# Nanobody variants against a Pseudomonadota RND transporter

Target, an RND transporter from Pseudomonadota: MKKLIPLLAALALATPLYAQPVTPPAVQSSAMSEGVVRKIDVANGKITLRHGPLVNLDMPPMTMVFRVQPPALLSGIKVGDKVKFHVEQIDGTYTVTAIQAAP

Starting nanobody (VHH): EVQVVESGGGLVQPGGSLRLSCAASGFTGSTSDINRGWYRQAPGNQHERVAIITSEDETEYPDSVKGRFTISRDNAKNTGYLQMNSLKSEDTAVYYCAAMQVLVDGKRYWGQGTQVTVSS

In silico complex, binder last:
Amino acid sequence: MKKLIPLLAALALATPLYAQPVTPPAVQSSAMSEGVVRKIDVANGKITLRHGPLVNLDMPPMTMVFRVQPPALLSGIKVGDKVKFHVEQIDGTYTVTAIQAAP
Amino acid sequence: EVQVVESGGGLVQPGGSLRLSCAASGFTGSTSDINRGWYRQAPGNQHERVAIITSEDETEYPDSVKGRFTISRDNAKNTGYLQMNSLKSEDTAVYYCAAMQVLVDGKRYWGQGTQVTVSS
């Protein structure tokens, strides 16, 4: 008799739209990270940034690709732009959730 | 399927040295485009980053390990390393390696961890 265990007993009930809908407004725009756009892939909703430190993720400066959600955030952003942005880890993927060109 | 596997943990005396290895496989891009990091977690604590090496060979260490730990990589073997010298009891933790294909999808892959115990 073969035992396939197991459902992890963690009752993580799905509440709809968990992404902190009750949290205060994201006034953390002052905590946004800085970077320079190296590449934009609109078709796949991705952006490559040479970014400064990502304090909320304990990540040092580097060049890496991010998913962008929603992809419409890429509107008006072009390669070479200095940007301010916020990144979150969503489903194990580093995702830009706010981005704006910086002067 | 991406896999990341740590090895090299063990028991050492204070002041001793240990070298951890992190073998990765299943990445679809160039092995030179992989960021690698080492993290540790002691019981009751959150993960602490102890080393990172970027695809551009930039390294960074927190003050708690700077000067004692050295991260390196061998792209031909798709393997990263953490050399740990002058170990202290406070370095006791489970050490995890992480790898990310920086030009593919921004996803970080973790190994299962290897125990390092520094005790006299």

The site spanned several target strands and their adjoining loops. The nanobody's CDR3 formed backbone hydrogen bonds with target Val65 and Tyr94 and covered Met64. CDR1 and CDR2 lay over target Met62 and Pro60, and framework Arg49 formed a salt bridge with target Asp58.

All structures and effects were computed rather than measured, by comparing the interfaces of predicted complexes. Each mutant was made from, and judged against, the working design, meaning the best sequence up to that point. Residues are numbered sequentially along each chain, not by an antibody scheme.

## 1. E56L and V104Y

The E56L, V104Y mutant was predicted to bind worse than the starting design. Binder Glu56 had formed a salt bridge with target Arg50 and a hydrogen bond with Thr63, while the backbone of binder Val104 had bonded to target Lys46. The mutant could not be placed reliably, so its contacts were unknown.

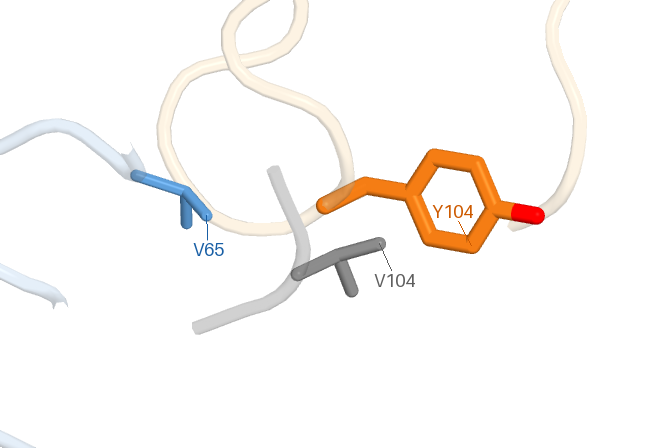
V104Y is shown near target Val65, with the old side chain in gray, the new one in orange and the target in blue. Only one of the repeated predictions is pictured each time, with dashes for its possible hydrogen bonds; the text counts only contacts that most of the models share.

## 2. N35M and R108L

Together, N35M and R108L were predicted to stabilize the complex greatly, and both entered the working design. In CDR1, Met35 kept the contact with target Met62 and also reached Met59. In CDR3, Leu108 still lay against target Tyr94, losing arginine's hydrogen bond to it but gaining a backbone bond with Gly92.

Binder Lys107 also gained a bond to the target Asp91 backbone, while binder Glu56 lost its salt bridge. Nonpolar side chains plausibly suited this surface of methionines and an aromatic ring, although the two contributions were not separated.

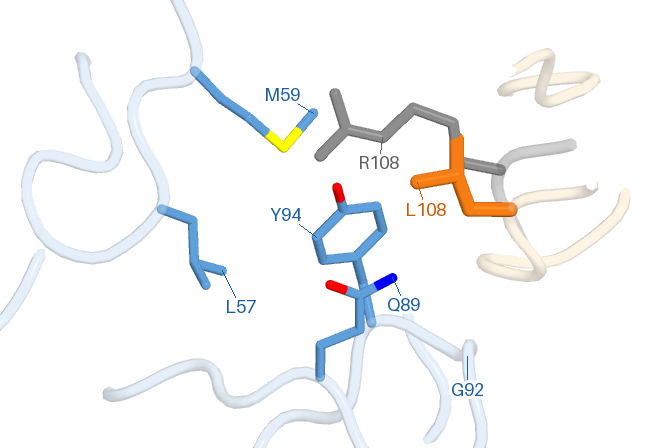
R108L is shown with target Met59, Gln89, Gly92 and Tyr94.

## 3. G106Y

With G106Y, predicted affinity was lower. The tyrosine kept glycine's backbone bond with target Tyr94 and added contacts with Lys46, Val65, Phe66, Arg67 and Thr93. However, the nanobody shifted, and despite some new contacts elsewhere, its Arg49 lost the salt bridge and its Lys107 the bond to target Asp91. Making room for the ring may have cost more than the packing returned.

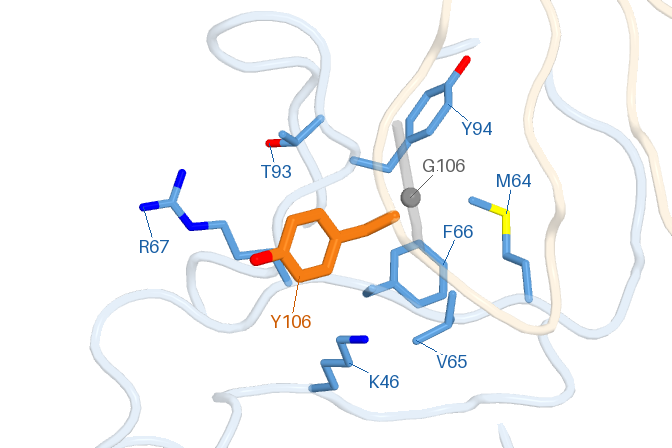
G106Y is shown among target Lys46, Val65, Phe66, Arg67, Thr93 and Tyr94.

## 4. V102F and L103I

The mutant carrying V102F and L103I strongly underperformed in silico. Binder Phe102 retained valine's contact with target Met64 and backbone bond with Val65, and added Met62. Binder Leu103 had grazed target Thr63 and Val65, whereas isoleucine grazed only Val65. These small differences did not explain so large a decline.

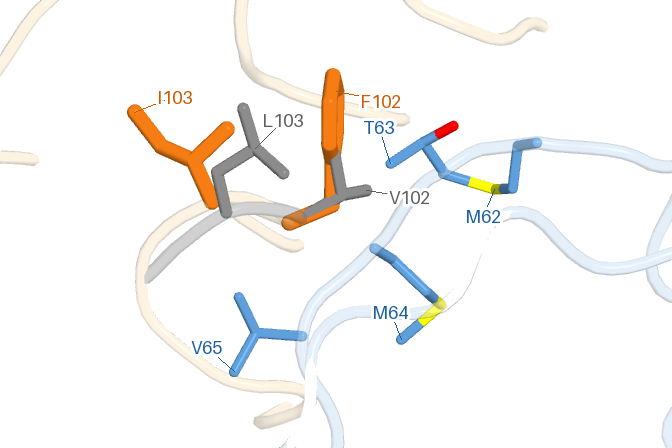
V102F and L103I are shown along target Met62 to Val65, with the old binder overlaid on the new pose.

## 5. M100F

M100F was predicted to destabilize the complex substantially. Both side chains rested on target Met64 and Tyr94, and only the bond from binder Lys107 to target Asp91 disappeared. A flexible methionine may have fitted between these residues in a way that a rigid ring could not.

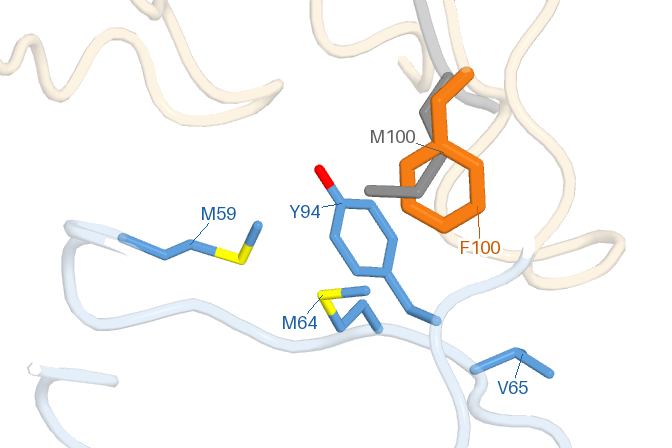
M100F is shown beside target Met59, Met64, Val65 and Tyr94.

## 6. L108I

L108I left predicted affinity essentially unchanged, and the working design kept leucine. Isoleucine made the same backbone bond with target Gly92 and the same contact with Tyr94, suggesting that the position tolerated either branching pattern.

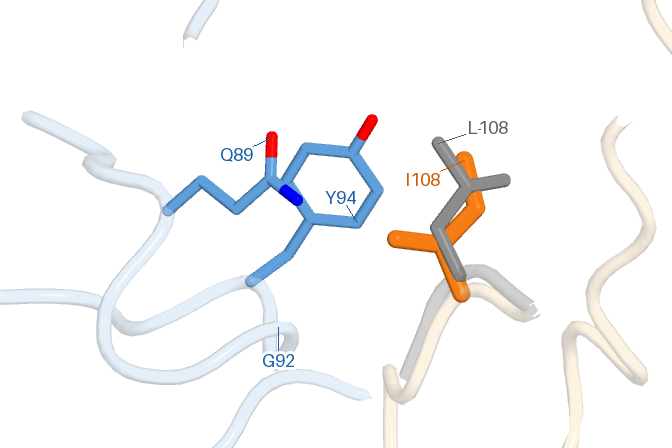
L108I is shown with target Gln89, Gly92 and Tyr94, the old binder superimposed on the new pose.

## 7. V104T and G106R

Combining V104T with G106R made the nanobody much less likely to bind, by the model. The original residues had bonded through their backbones to target Lys46 and Tyr94, respectively, but no dependable pose emerged for the mutant. Crowding at binder position 106 would agree with G106Y, though the threonine may also have contributed.

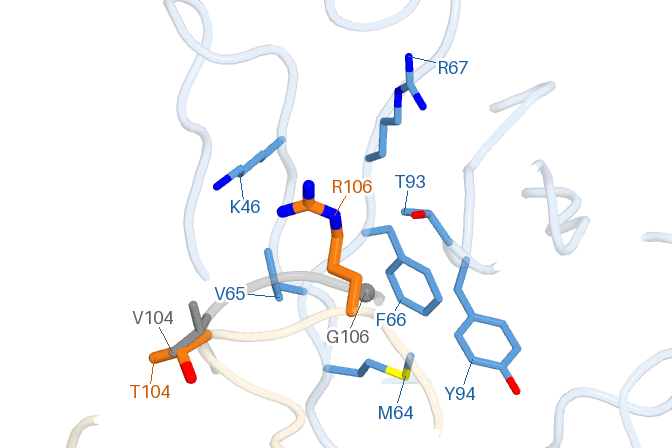
V104T and G106R are shown near target Lys46, Val65, Arg67 and Tyr94.

## 8. L103I and K107T

The L103I, K107T mutant underperformed the working design in silico. Binder residue 103 remained at the fringe of the interface. Binder Thr107 hydrogen-bonded to target Thr93, replacing lysine's bond to the Asp91 backbone. That exchange may have been unfavorable, but an effect of the isoleucine could not be excluded.

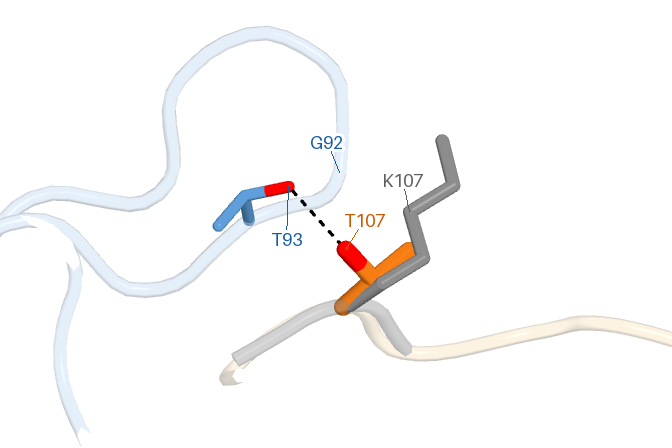
K107T is shown beside target Gly92 and Thr93, with the old binder overlaid on the new pose.

## 9. L103F

The L103F mutant was predicted to bind better and became the working design. Where leucine had only brushed the target, phenylalanine settled against target Thr48 and Thr63. The salt bridge from binder Glu56 to target Arg50 also returned. The larger, flat ring probably covered a stretch of strand surface that leucine could not span.

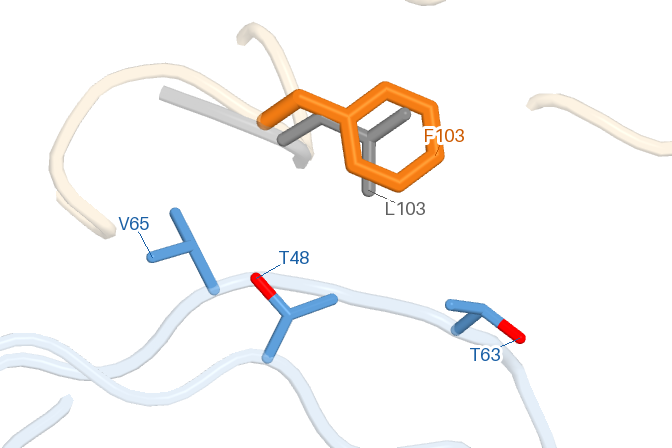
L103F is shown with target Thr48, Thr63 and Val65, the old binder superimposed on the new pose.

## 10. F103L and G106V

F103L paired with G106V gave much lower predicted affinity. Binder Leu103 kept target Thr63 but lost Thr48. Binder Val106 retained the backbone bond and pressed against the same target residues as tyrosine had, while binder Val104 lost its bond to target Lys46. Both removing the ring and crowding the glycine site probably contributed.

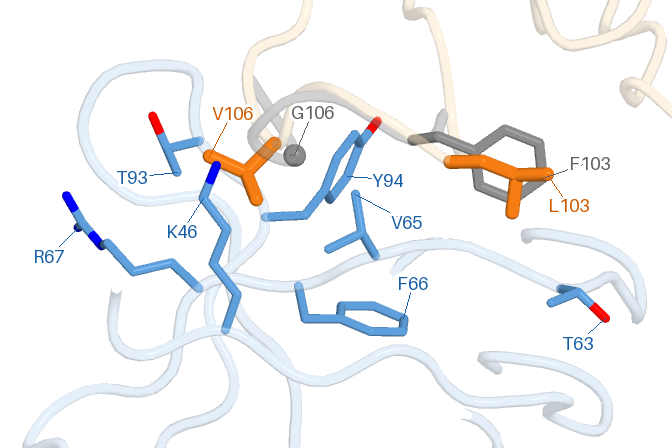
F103L and G106V are shown among target Lys46, Thr63, Val65, Arg67 and Tyr94.

## 11. M100I and L108G

With M100I and L108G, the model rated binding far less likely. Binder Met100 and Leu108 had both leaned on target Tyr94, with the methionine also covering Met64. The mutant's placement was too uncertain to assign contacts, but shortening one side chain and removing the other may have left this hydrophobic patch poorly covered.

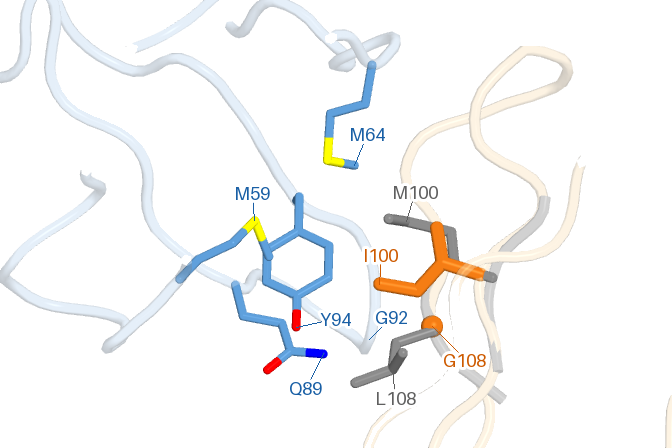
M100I and L108G are shown near target Met59, Met64, Gly92 and Tyr94.

## 12. T54M and E60Y

The CDR2 mutations T54M and E60Y were predicted to destabilize the complex. The new residues kept their predecessors' partners, target Met62 and Pro60, respectively. The nanobody moved, however, separating its Glu56 from target Arg50 and its Phe103 from target Thr48. The added bulk apparently disturbed the fit without reaching new partners.

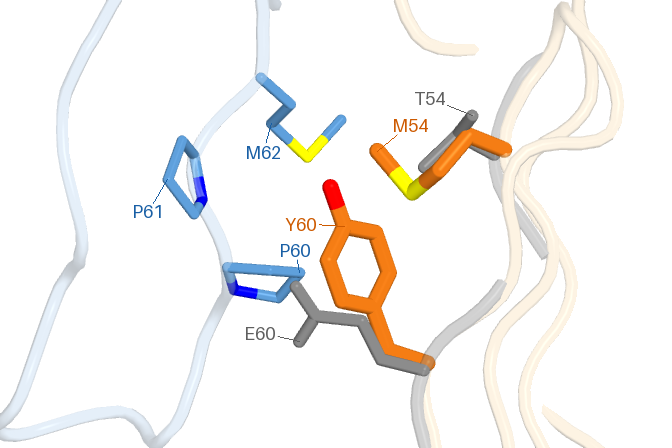
T54M and E60Y are shown along target Pro60 to Met62, with the old binder overlaid on the new pose.

## 13. R36W and E58Y

The R36W, E58Y mutant outperformed the working design in silico and replaced it. Binder Glu58 had lacked a consistent partner, whereas Tyr58 lay against target Pro60, and binder Phe103 gained contact with target Val65. Aromatic rings often stack well on proline, which could explain the gain. Binder residue 36 made no lasting target contact in either form, but an indirect contribution remained possible.

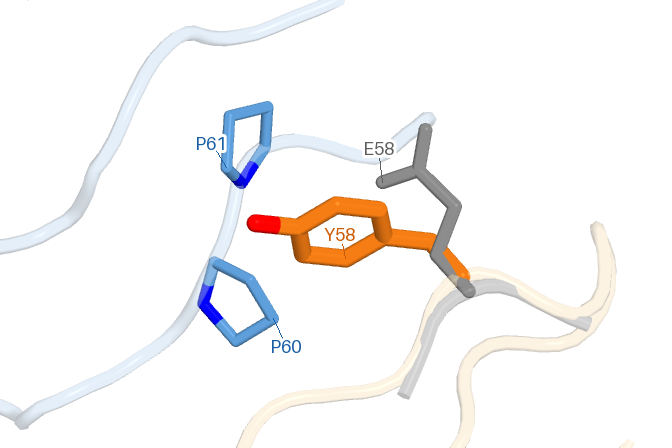
E58Y is shown beside target Pro60 and Pro61.

## 14. G106P

The G106P mutant was predicted to bind worse. Proline preserved the backbone bond with target Tyr94 and added packing on Val65 to Arg67, Thr93 and Tyr94. The pose shifted, and binder Phe103 and Lys107 lost target Val65 and Asp91, respectively. Even this compact residue seemed hard to accommodate, perhaps also because it restricted the backbone.

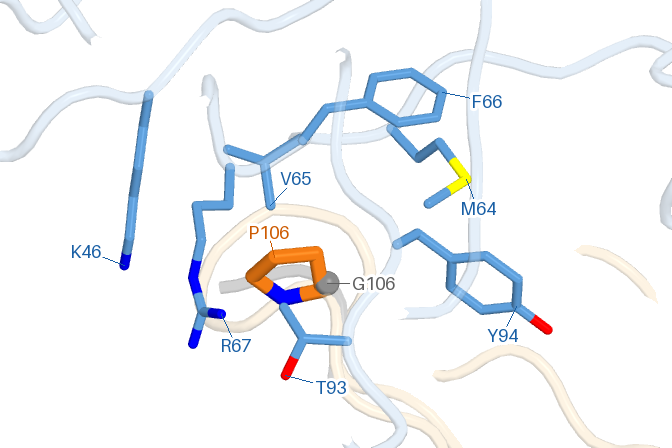
G106P is shown among target Val65, Phe66, Arg67, Thr93 and Tyr94.

## 15. F103L and L108K

Introducing F103L and L108K lowered predicted affinity sharply. Binder Leu103 held only target Thr63, giving up Thr48, Met64 and Val65. Binder Lys108 kept leucine's contacts and added a hydrogen bond to target Tyr94, but the nanobody moved and lost some packing on target Pro60 and Met62. The polar bond apparently could not offset the reduced nonpolar contact.

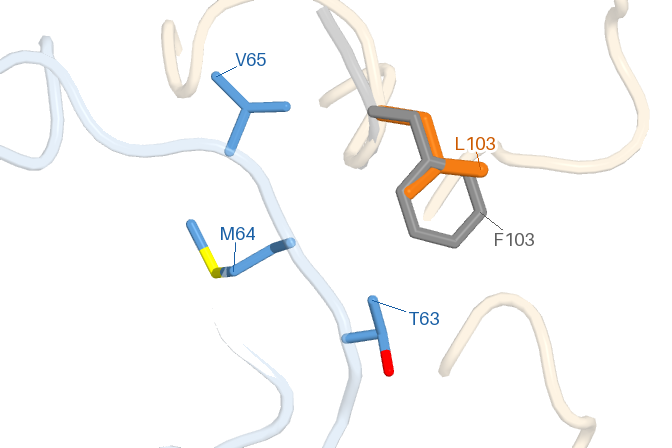
F103L is shown with target Thr63, Met64 and Val65, the old binder superimposed on the new pose.

## 16. D105G and G106Y

D105G with G106Y was predicted to destabilize the complex severely. Binder Asp105 had only skimmed the target, and glycine touched it even less. Binder Tyr106 packed as it had before, while binder Val102 lost target Met62 and binder Phe103 lost target Val65. An adjacent glycine thus did not rescue the tyrosine.

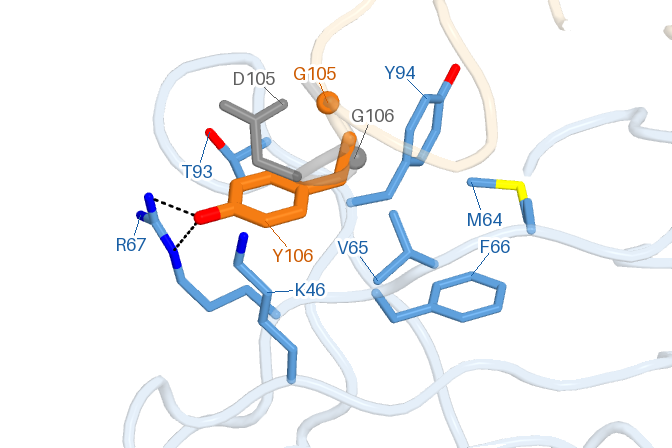
D105G and G106Y are shown near target Lys46, Val65, Arg67 and Thr93.

## 17. F103Y

F103Y performed on a par with the working design in silico, so phenylalanine stayed. Tyrosine still covered target Thr48 and Thr63, though no longer Met64 or Val65. This suggested that a ring over the threonines was the important feature.

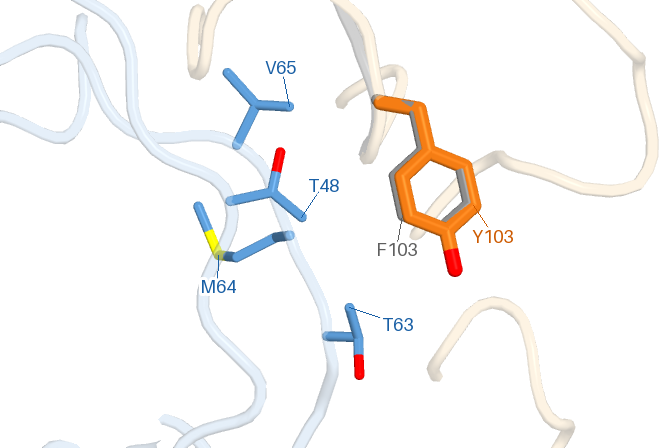
F103Y is shown beside target Thr48, Thr63, Met64 and Val65.

## 18. M100S and V102W

The M100S, V102W mutant was predicted to bind far worse. Binder Met100 and Val102 had together covered target Met62, Met64 and Tyr94, and their replacements yielded no trustworthy pose. Serine may have been too small and polar, and tryptophan too large, for this part of the interface.

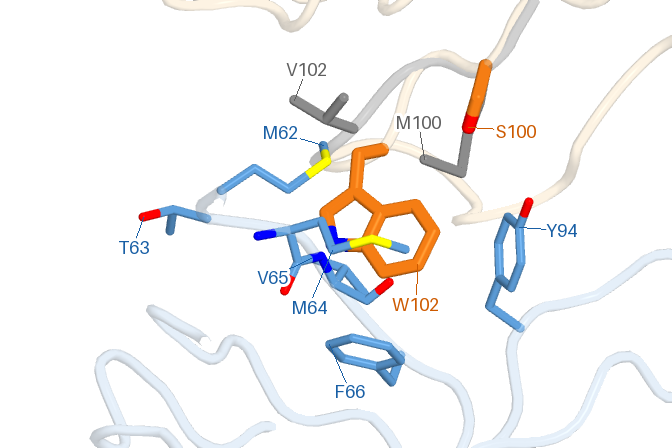
M100S and V102W are shown near target Met62, Met64, Val65 and Tyr94, with the mutant overlaid on the earlier design's pose.

## The best design and what the predictions favored

The best design was mutant 13, which carried N35M, R36W, E58Y, L103F and R108L and was predicted to bind far better than the start. Its interface was modelled with confidence.

Final sequence: EVQVVESGGGLVQPGGSLRLSCAASGFTGSTSDIMWGWYRQAPGNQHERVAIITSEDYTEYPDSVKGRFTISRDNAKNTGYLQMNSLKSEDTAVYYCAAMQVFVDGKLYWGQGTQVTVSS

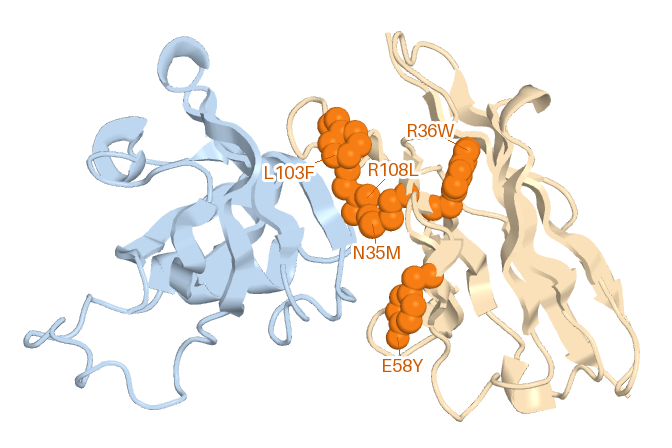
The final complex is shown with the target in pale blue, the nanobody in pale orange and the side chains that differ from the start as orange spheres.

The predictions favored a CDR3 that bonded through its backbone to target Lys46, Val65, Gly92 and Tyr94 and surrounded those bonds with closely fitting nonpolar side chains. On the binder, this meant a flexible methionine at 100, a compact valine at 102, phenylalanine or tyrosine at 103, glycine at 106, and leucine or isoleucine at 108. Outside CDR3, the best design kept Arg49 paired with target Asp58 and placed Met35 against the target's methionines and Tyr58 against target Pro60. Those last two binder residues were each tested only alongside another mutation.

The clearest changes to avoid were adding a side chain at binder position 106 and replacing binder Met100. Paired mutations also argued, less directly, against large rings at binder position 102, charge or glycine at 108, and extra bulk at 54 and 60. Extra contacts alone did not raise predicted affinity: rings were favored where the binder had made little contact, and disfavored where it already fitted closely.